# An antibody Fv against a bacterial SnoaL-like domain-containing protein

Target sequence: MLRGSEAMLKLWQAYVKLHADGTPRTRHVISNPIIEIASGKLTATVRSYYTVLQASDRIALQVIAAGRYHDAFEKVDGRWRFSRRNYSMLDLKGNLTDHLLFPSA

Starting Fv, VH and VL: VH: EVQLQQSGAELVRPGASVKLSCKASGYDIEETTLHWVKQTPVHGLEWIGAILVFFNFIVYNQKFKGKATLTADISSTTAYMELRSLTSEDSAVYFCISYSPIRNSEYWGQGTTLTVSS VL: DIVMTQSPSSLAVSAGEKVTLSCKSSQSLYRKQRNKYLLAWYQQKPGLSPTLLIYWAKPLNSGVPDRFTGSGSGTDFTLTITSVQAEDLAVYYCKQQLSGYTFGGGTKLEIK

The two are predicted to dock like this:
């Protein structure tokens, strides 16, 4: 479940491993969008799937996670932009050992 | 007020299994990492493993792989550790520990004493 | 595997004295991503659970008196108590969290 953008950022900063190049060394692939535009045509929601690929010095290129995004958009001055993204739907897990850390105080 | 309440003391026979519980109150465990630690006079504090509850991702200390199984139930806010094939070397006090990176806070349960005796 | 070594194993001091507890790791505890040494200190009073005193080698956990000071870097860390009080009777543990968790063997502090 979405818990606010600042809370999610703290969670990801605490858990996500960064490699020598300063990145998580992942690629996100987004698929199968289902778009629903509200009757007033000023807001929309999008549900999609994501697949996360990773390669590092320790693991060969492989799928490490798959899940769903639930996004909201708003139309401002004739242009669509993000208003919300729900990150909480991590459905399928592969080898996360080079992606996640165990944080502590 | 945040608390971790562990299940009561256990007296079990060698060869049996036991499932210890650690119930959180005052916060949502989904955002936390839950650790388990064994304490004995001989070995001091030994880390058993942890579950990153949001990801349902579990890492074990190699020494405890095959001995311990960690799970969590978000709806009841309870973490569990099952210990199998018990021997007298499993007699110890076991602590659960919750860390929330969002709150930057760490809490320890009160400990559960396990005695394995024939 | 990271080995954590604490010294002394025990000591007894009078109230008001300064004590310094040593914790050494078999390898550097520096985590570049966080720019921190991933070393914590815990206090365990008799019959109680451990409580966190210091994280990332130096910052005090909330509610910890300022007579406790964490210092050190790399592989060598110290916990200093500048004026020991009777309630400081405890075993003190260091813990690395760079690769899994490993606790030191502990230092037992007694107050004469």
């Amino acid at each position: 479940m979405l818990r606010g953008s600042e809370a999610m950022l703290k969670l990801w900063q605490a858990y996500v491993k960064l490699h020598a190049d300063g990145t998580p060394r992942t690629r996100h692939v987004i698929s199968n969008p289902i778009i629903e535009i509200a009757s007033g045509k000023l807001t929309a929601t999008v549900r999609s799937y994501y697949t996360v690929l990773q390669a590092s010095d320790r693991i060969a290129l492989q799928v490490i996670a798959a899940g769903r995004y639930h996004d909201a958009f708003e139309k401002v001055d004739g242009r669509w932009r993000f208003s919300r993204r729900n990150y909480s739907m991590l459905d399928l897990k592969g080898n996360l050992t080079d992606h996640l850390l165990f944080p502590s105080a | 007020e945040v608390q971790l309440q562990q299940s009561g003391a256990e007296l079990v026979r060698p060869g049996a299994s036991v499932k210890l519980s650690c119930k959180a109150s005052g916060y949502d465990i989904e955002e936390t990492t839950l650790h388990w630690v064994k304490q004995t006079p001989v070995h001091g504090l030994e880390w058993i493993g942890a579950i990153l509850v949001f990801f349902n991702f579990i890492v074990y200390n190699q020494k405890f792989k095959g001995k311990a199984t960690l799970t969590a139930d978000i709806s009841s806010t309870t973490a569990y550790m099952e210990l199998r094939s018990l021997t007298s070397e499993d007699s110890a006090v076991y602590f659960c520990i919750s860390y929330s990176p969002i709150r930057n806070s760490e809490y320890w349960g009160q400990g559960t004493t396990l005695t394995v005796s024939s | 595997d990271i080995v954590m070594t604490q010294s002394p194993s025990s000591l007894a001091v009078s109230a008001g004295e300064k004590v310094t507890l040593s914790c050494k790791s078999s390898q550097s505890l520096y985590r570049k991503q966080r720019n921190k040494y991933l070393l914590a200190w815990y206090q365990q009073k008799p019959g109680l659970s451990p409580t966190l005193l210091i994280y990332w080698a130096k910052p005090l956990n909330s509610g910890v008196p300022d007579r406790f000071t964490g210092s050190g870097s790399g592989t060598d860390f110290t916990l200093t108590i500048t004026s020991v009080q009777a309630e400081d009777l405890a075993v003190y543990y260091c813990k690395q969290q760079l690769s899994g968790y490993t606790f030191g063997g502990g230092t037992k502090l007694e107050i004469k």

The site on this SnoaL-like protein comprises a helical stretch from Ala7 to Tyr15, the loop that follows, a patch from Tyr87 to Leu96, and the tail from Leu100 to Ala105. In the starting design, VH covers the helix and the hydrophobic tail residues, while VL hydrogen-bonds to the backbone near the helix's end and to Ser104.

Every structure and binding outcome described here is computed, not measured. Numbering is sequential along each chain; binder residues are marked VH or VL, and unmarked residues are the target's. Each mutant is built on, and compared with, the best design so far, called the incumbent.

## The surface around Tyr15

With VH A50F, F55D and Y99Q, predicted binding is greatly reduced. No reliable pose emerges, so the new contacts are unknown. Previously, VH Phe55 lay against Trp12, Tyr15, Leu90 and Leu100, VH Ala50 against Phe102, and VH Tyr99 along the tail. Burying a carboxylate among hydrophobic residues is probably costly, although crowding at VH 50 or the lost tyrosine could also contribute.

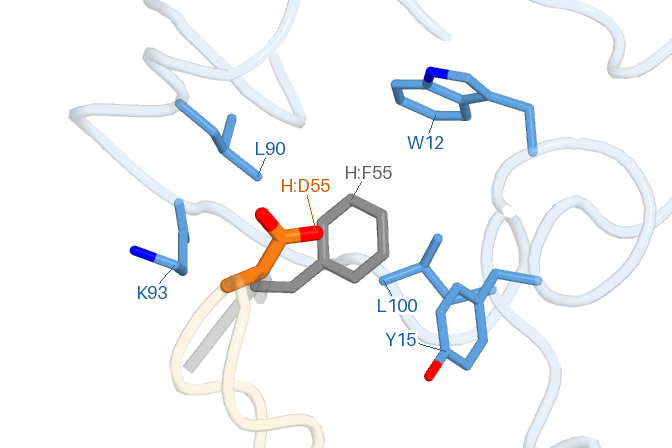
VH F55D, laid onto the earlier pose near Trp12, Tyr15, Leu90 and Leu100, with the old side chain gray, the new one orange and target residues blue. Throughout, dashed lines are the polar contacts of just the one model drawn; only those that persist from model to model count as bonds in the text.

The mutant carrying VH A50V, VH F55Q and VL W56M is expected to be a weaker binder. VH Gln55 retains only Leu100 of the phenylalanine's partners, while VH Val50 still meets Phe102 and VL 56 remains peripheral. The lost hydrophobic cover is a plausible cause.

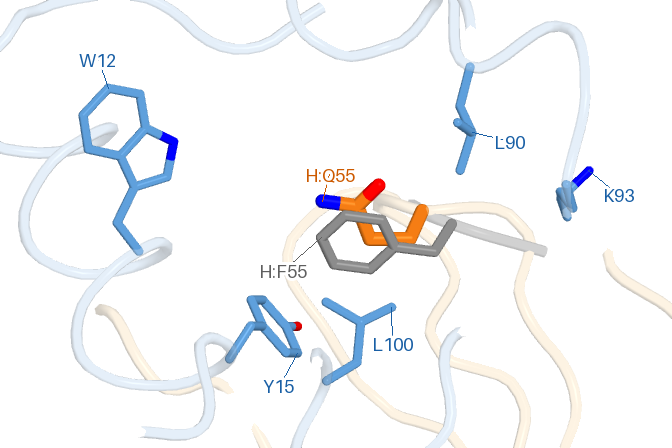
VH F55Q beside Trp12, Tyr15, Leu90 and Leu100.

Together, VH E31M, V59I and P101M are predicted to be harmful. The original residues supplied a backbone hydrogen bond to Tyr15, contact with Phe102, and contact with Ala14 and Tyr15, respectively. Without a dependable model of this complex, the loss cannot be traced.

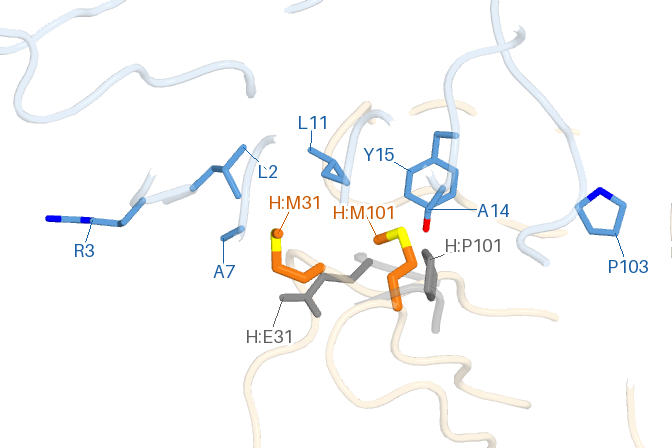
VH P101M and E31M near Leu11, Ala14 and Tyr15.

Predicted binding is essentially unchanged by VH I102V with VL Q97S. The shorter VH Val102 keeps Leu11 but loses Ala7, and VL Ser97 preserves the hydrogen bond to Ser104. Both positions appear to tolerate a smaller residue of similar character.

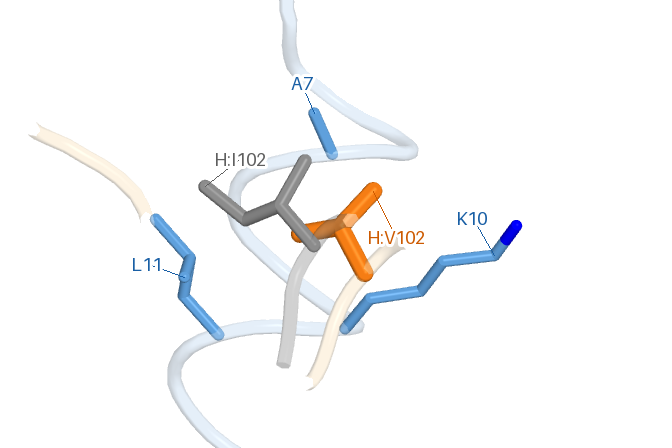
VH I102V beside Ala7, Lys10 and Leu11.

VH P101L with VL R34Y is predicted to be harmless. Leucine covers Ala14 and Tyr15 as proline did, and VL Tyr34 keeps the bond to the Ala14 backbone while reaching Leu101. That gain may be offset elsewhere, as VH Tyr99 loses Pro103 and Ser104, and VL Arg31 approaches the like-charged Lys17.

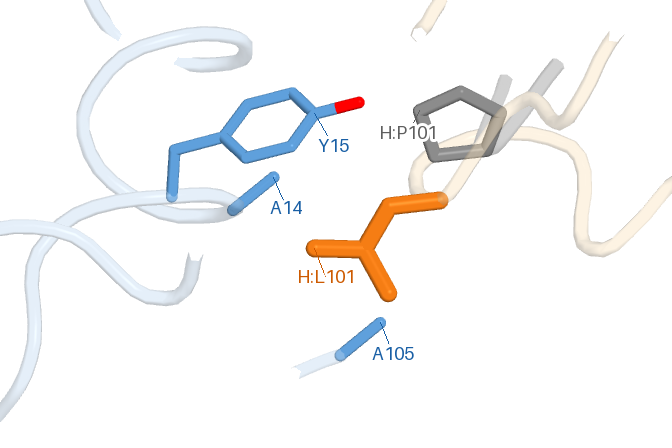
VH P101L beside Ala14 and Tyr15, with the old binder laid onto the new pose.

VH L52F and VL Y55F likewise leave predicted binding about unchanged. VH Phe52 holds Tyr15 and Phe102 but gives up Leu100, and VL 55 loses its contact with Ala105. The larger side chain at VH 52 seems to fit without adding anything.

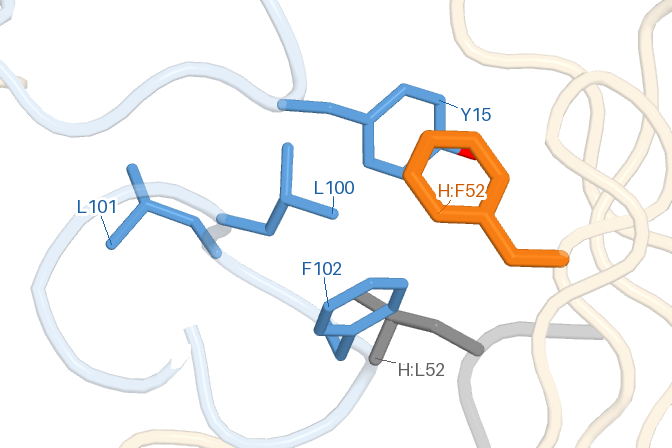
VH L52F among Tyr15, Leu100 and Phe102.

## The Leu90–Leu100 patch and Phe102

The mutant with VH L52M, F57Y and I102V is expected to be a stronger binder and becomes the incumbent. VH Tyr57 trades Thr97 and Phe102 for Leu90 and Lys93, keeping Leu96 and Leu100; a ring with a polar tip may suit this mixture of leucines and lysine. VH Met52 retains Tyr15 and Phe102, VH Val102 retains Ala7 and Leu11, and VH Phe55 now reaches Tyr87. Because I102V appeared in a neutral mutant, the other substitutions are likelier contributors, though neither is isolated.

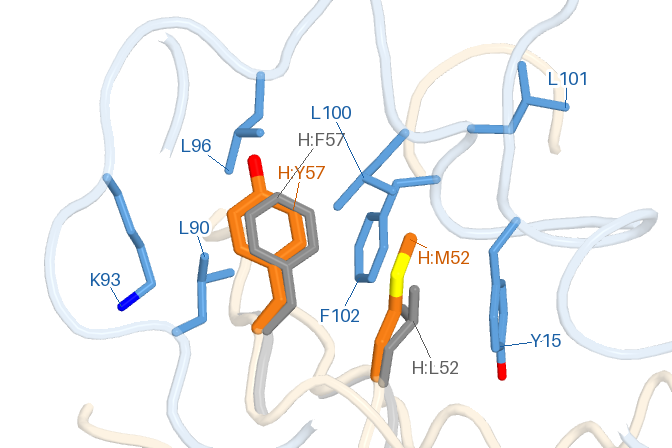
VH F57Y and L52M near Tyr15, Leu90, Lys93, Leu96 and Phe102, with the old binder laid onto the new pose.

Predicted binding is reduced by VH T33W with VL R34T. VH Thr33 hydrogen-bonded to Tyr15 and touched Phe102; tryptophan instead rests on Tyr15 and Pro103, and VL 34 loses its already faint contact. The CDR-H3 loop also gives up contacts with Ala7 and Leu11, suggesting that the indole is too bulky here.

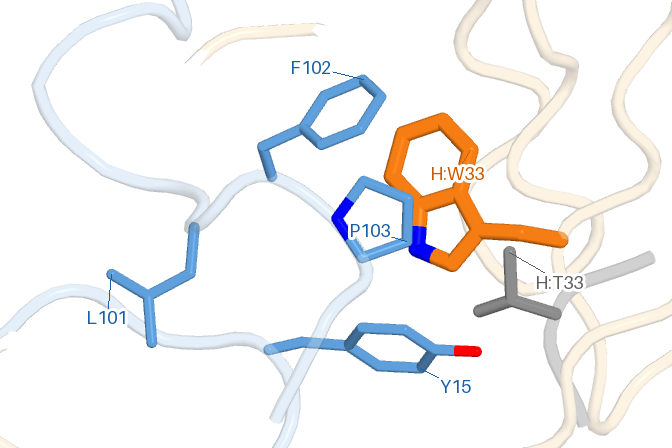
VH T33W near Tyr15, Phe102 and Pro103.

The combination of VH T33L, F54L and N56D is predicted to be harmless. VH Leu33 exchanges the hydrogen bond for nonpolar contact with Tyr15, Phe102 and Pro103, so that bond appears dispensable. VH Leu54 keeps Met8 and Tyr87 but loses Leu11, and VH Asp56 only grazes Lys93.

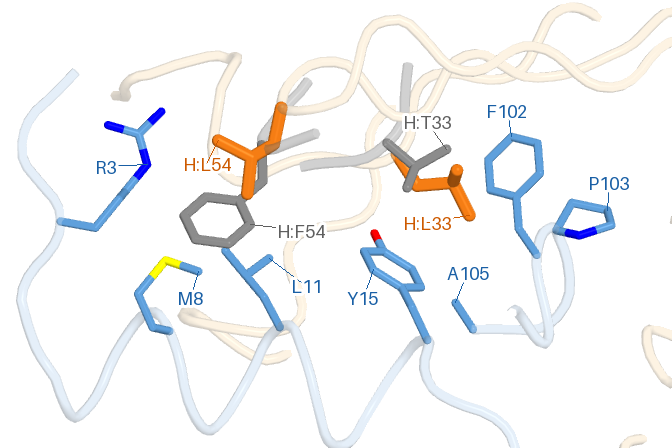
VH F54L and T33L near Met8, Leu11, Tyr15 and Phe102.

Pairing the reversion VH Y57F with VL R31W is predicted to be harmful. VH Phe57 keeps the tyrosine's partners and adds Phe102, while VL Trp31 touches Leu101 as arginine did. The pose shifts, however, separating VH Phe55 from Tyr15 and VH Tyr99 from Ala105. The local contacts do not show which substitution is responsible.

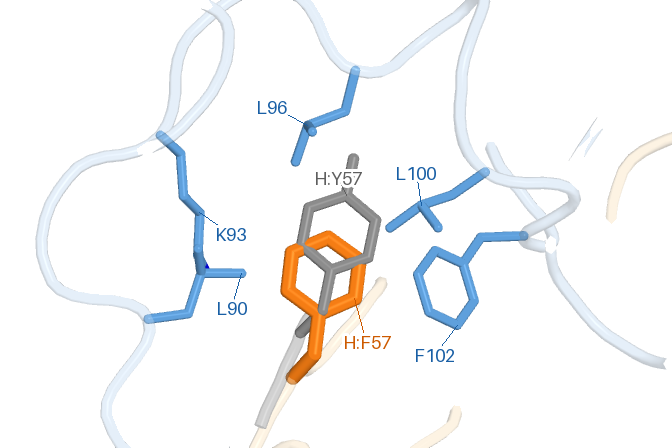
VH Y57F among Leu90, Lys93, Leu96, Leu100 and Phe102.

With VH M52Y and VL R34H, predicted binding is about unchanged. VH Tyr52 keeps Tyr15, exchanges Phe102 for Pro103 and bonds to the Leu101 backbone. VL His34, replacing an arginine that scarcely reached the target, bonds to the Gln13 backbone and rests on Ala14. These new hydrogen bonds may merely repay the cost of displacing water.

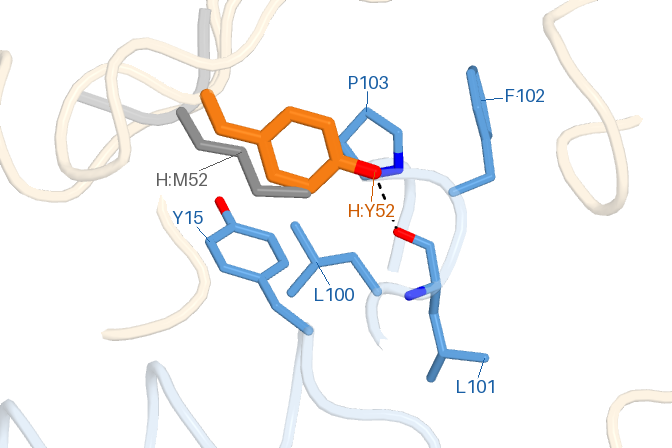
VH M52Y near Tyr15, Leu101, Phe102 and Pro103.

The double proline mutant, VH T32P and V59P, is expected to be a weaker binder. Direct contacts hardly change: VH 32 still brushes Tyr15 and VH 59 still meets Phe102. Yet VH Phe55 loses Tyr87 and VH Tyr57 loses Leu90, perhaps because proline constrains the backbone that positions them.

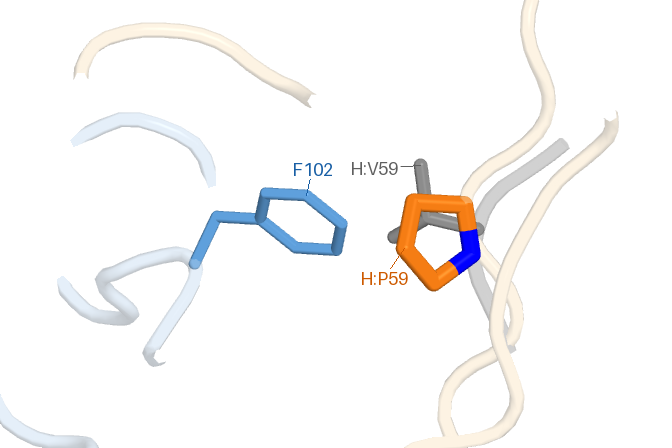
VH V59P beside Phe102.

Predicted binding is also reduced by VH A50L, VH F55Y and VL G100W. VH Leu50 stays on Phe102, VL Trp100 joins it where glycine hardly reached, and VH Tyr55 loses Trp12. Farther away, VL Gln33 loses its Val16 backbone bond and its Lys17 contact. Added bulk around Phe102 may displace VL, although the new hydroxyl could also be unfavorable.

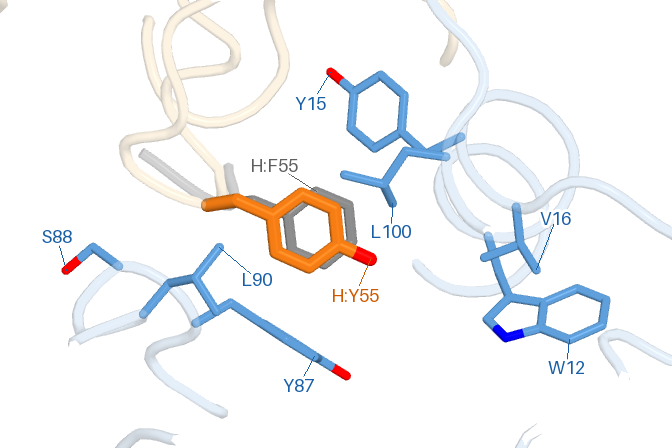
VH F55Y among Trp12, Tyr15, Tyr87 and Leu100.

## The helix, Tyr87 and the tail

VH T33A, VH F54I and VL R34H improve predicted binding, and this mutant becomes the incumbent. VH Ile54 keeps Met8, Leu11 and Tyr87 and adds a main-chain hydrogen bond with Ser88, perhaps because the smaller side chain lets the backbones approach. VH Ala33 gives up Tyr15 and Phe102 for Pro103, and VL His34 again engages Gln13 and Ala14. The histidine's earlier appearance in a neutral mutant points tentatively to the VH substitutions.

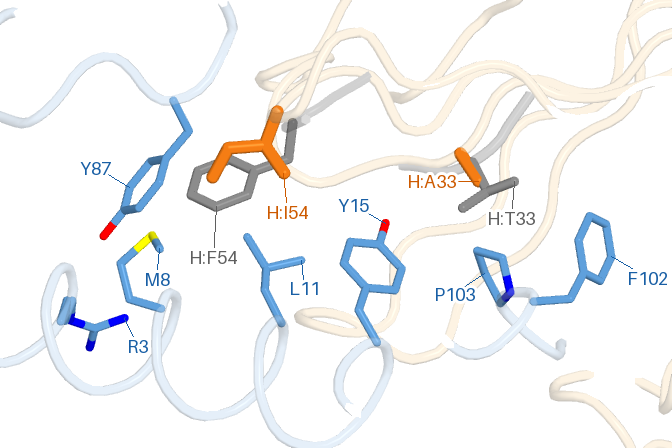
VH F54I and T33A near Met8, Leu11, Tyr15, Tyr87 and Pro103.

Taken together, VH F55V, Y57K and Y99W are predicted to be harmless. VH Val55 exchanges Tyr15 and Tyr87 for Trp12, and VH Lys57 keeps Leu96 and Leu100 but loses Leu90 and Lys93. VH Trp99 extends beyond Ser104 and Ala105 to Ala14, Tyr15 and Pro103, possibly compensating for those losses.

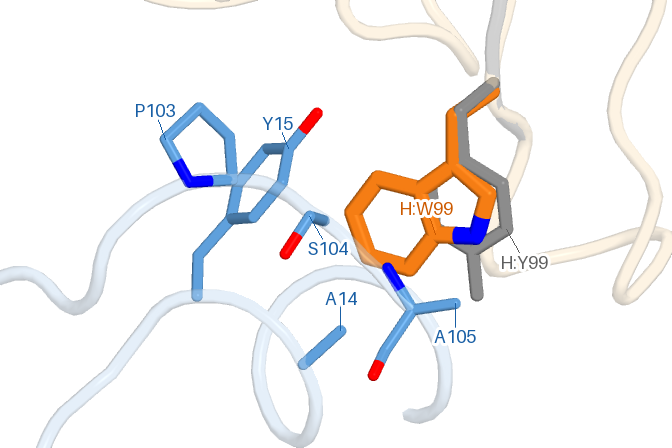
VH Y99W among Ala14, Tyr15, Pro103, Ser104 and Ala105.

The mutant with VL R31P, L38M and L98V is expected to be a weaker binder. VL Arg31 lay against Leu101 and bonded to the Phe102 backbone; proline does neither, and VL His34 also loses its bond to Gln13. VL 98 sheds only a marginal contact and VL Met38 gains Ser104, so a disturbed CDR-L1 is the likeliest explanation.

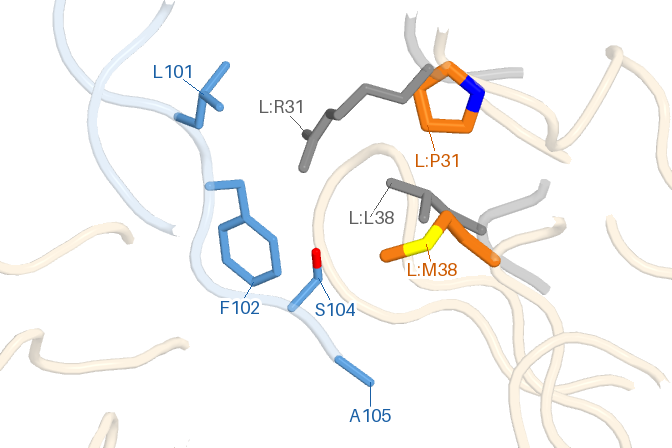
VL R31P and L38M near Leu101, Phe102 and Ser104.

VH M52E, VH P101S and VL R31Y are predicted to be severely harmful, and no trustworthy pose is obtained. The replaced residues contacted Pro103, the helix at Leu11, Ala14 and Tyr15, and the tail at Leu101 and Phe102, respectively. Placing a charge and a hydroxyl against nonpolar surfaces could explain the loss, as could removing the arginine.

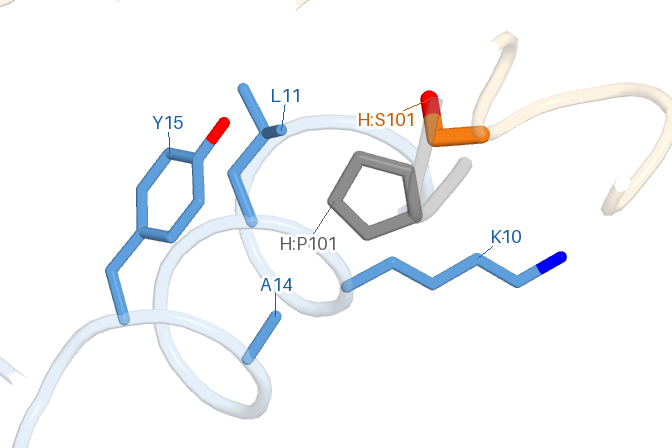
VH P101S, laid onto the earlier pose beside Leu11, Ala14 and Tyr15.

With VH E31R and F55I, predicted binding is improved, and the mutant replaces the incumbent. Where glutamate only skimmed Leu11 and Tyr15, VH Arg31 lies against Ala7 and Met8, presumably through its long aliphatic segment. VH Ile55 keeps Tyr87 but releases Tyr15, while VH Ala33 and Tyr57 regain Phe102. Wider coverage of the helix may help, but the two effects cannot be separated.

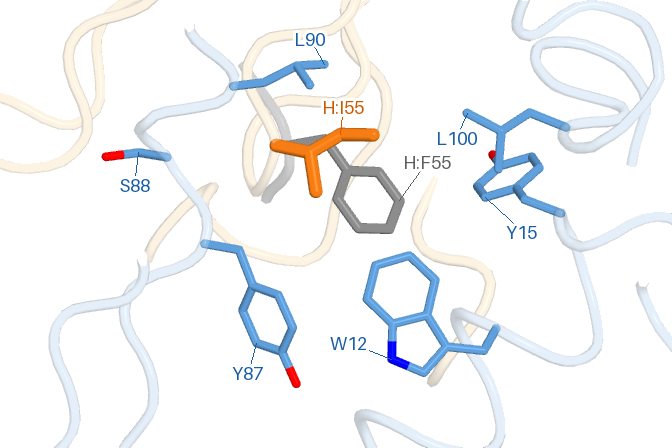
VH F55I near Trp12, Tyr15, Tyr87 and Leu100.

## The interface as a whole

This last incumbent is the best design overall, with a confidently modelled interface, and is expected to be a much stronger binder than the starting Fv. It carries VH E31R, T33A, L52M, F54I, F55I, F57Y and I102V, together with VL R34H.

Final sequence: VH: EVQLQQSGAELVRPGASVKLSCKASGYDIERTALHWVKQTPVHGLEWIGAIMVIINYIVYNQKFKGKATLTADISSTTAYMELRSLTSEDSAVYFCISYSPVRNSEYWGQGTTLTVSS VL: DIVMTQSPSSLAVSAGEKVTLSCKSSQSLYRKQHNKYLLAWYQQKPGLSPTLLIYWAKPLNSGVPDRFTGSGSGTDFTLTITSVQAEDLAVYYCKQQLSGYTFGGGTKLEIK

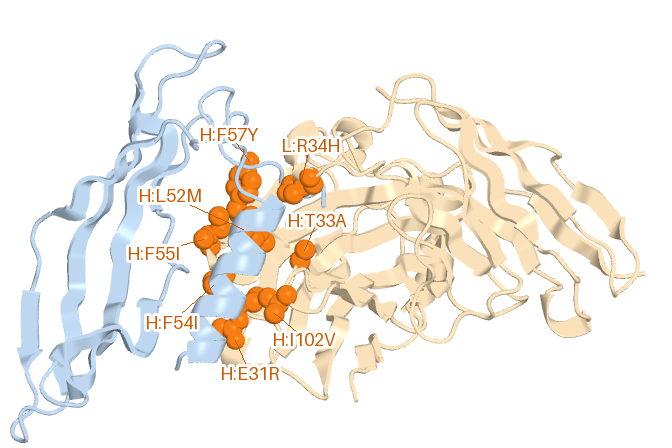
The final complex, with the target pale blue, the binder pale orange and side chains that differ from the start as orange spheres.

The predictions favor a hydrophobic VH surface spanning the helix, Tyr87 and Phe102. That means isoleucine at VH 54 and 55, a nonpolar or aromatic residue such as methionine at VH 52, and tyrosine at VH 57 over the leucines and Lys93. Along the helix, they favor arginine at VH 31, proline or leucine at VH 101 and valine or isoleucine at VH 102. Beside Phe102, the preference is for compact residues: alanine at VH 33 and 50, and valine at VH 59. At the rim, VH Tyr99 covers the tail's end, while VL Arg31, Gln33, His34 and Gln97 supply hydrogen bonds, mostly to the target's backbone.

Because the substitutions always come in groups, the warnings are provisional. The predictions argue against acidic residues at VH 52 and 55, polar ones at VH 55 and 101, added bulk at VH 50, tryptophan at VH 33 or VL 100, new prolines at VH 32 and 59, and replacing VL Arg31.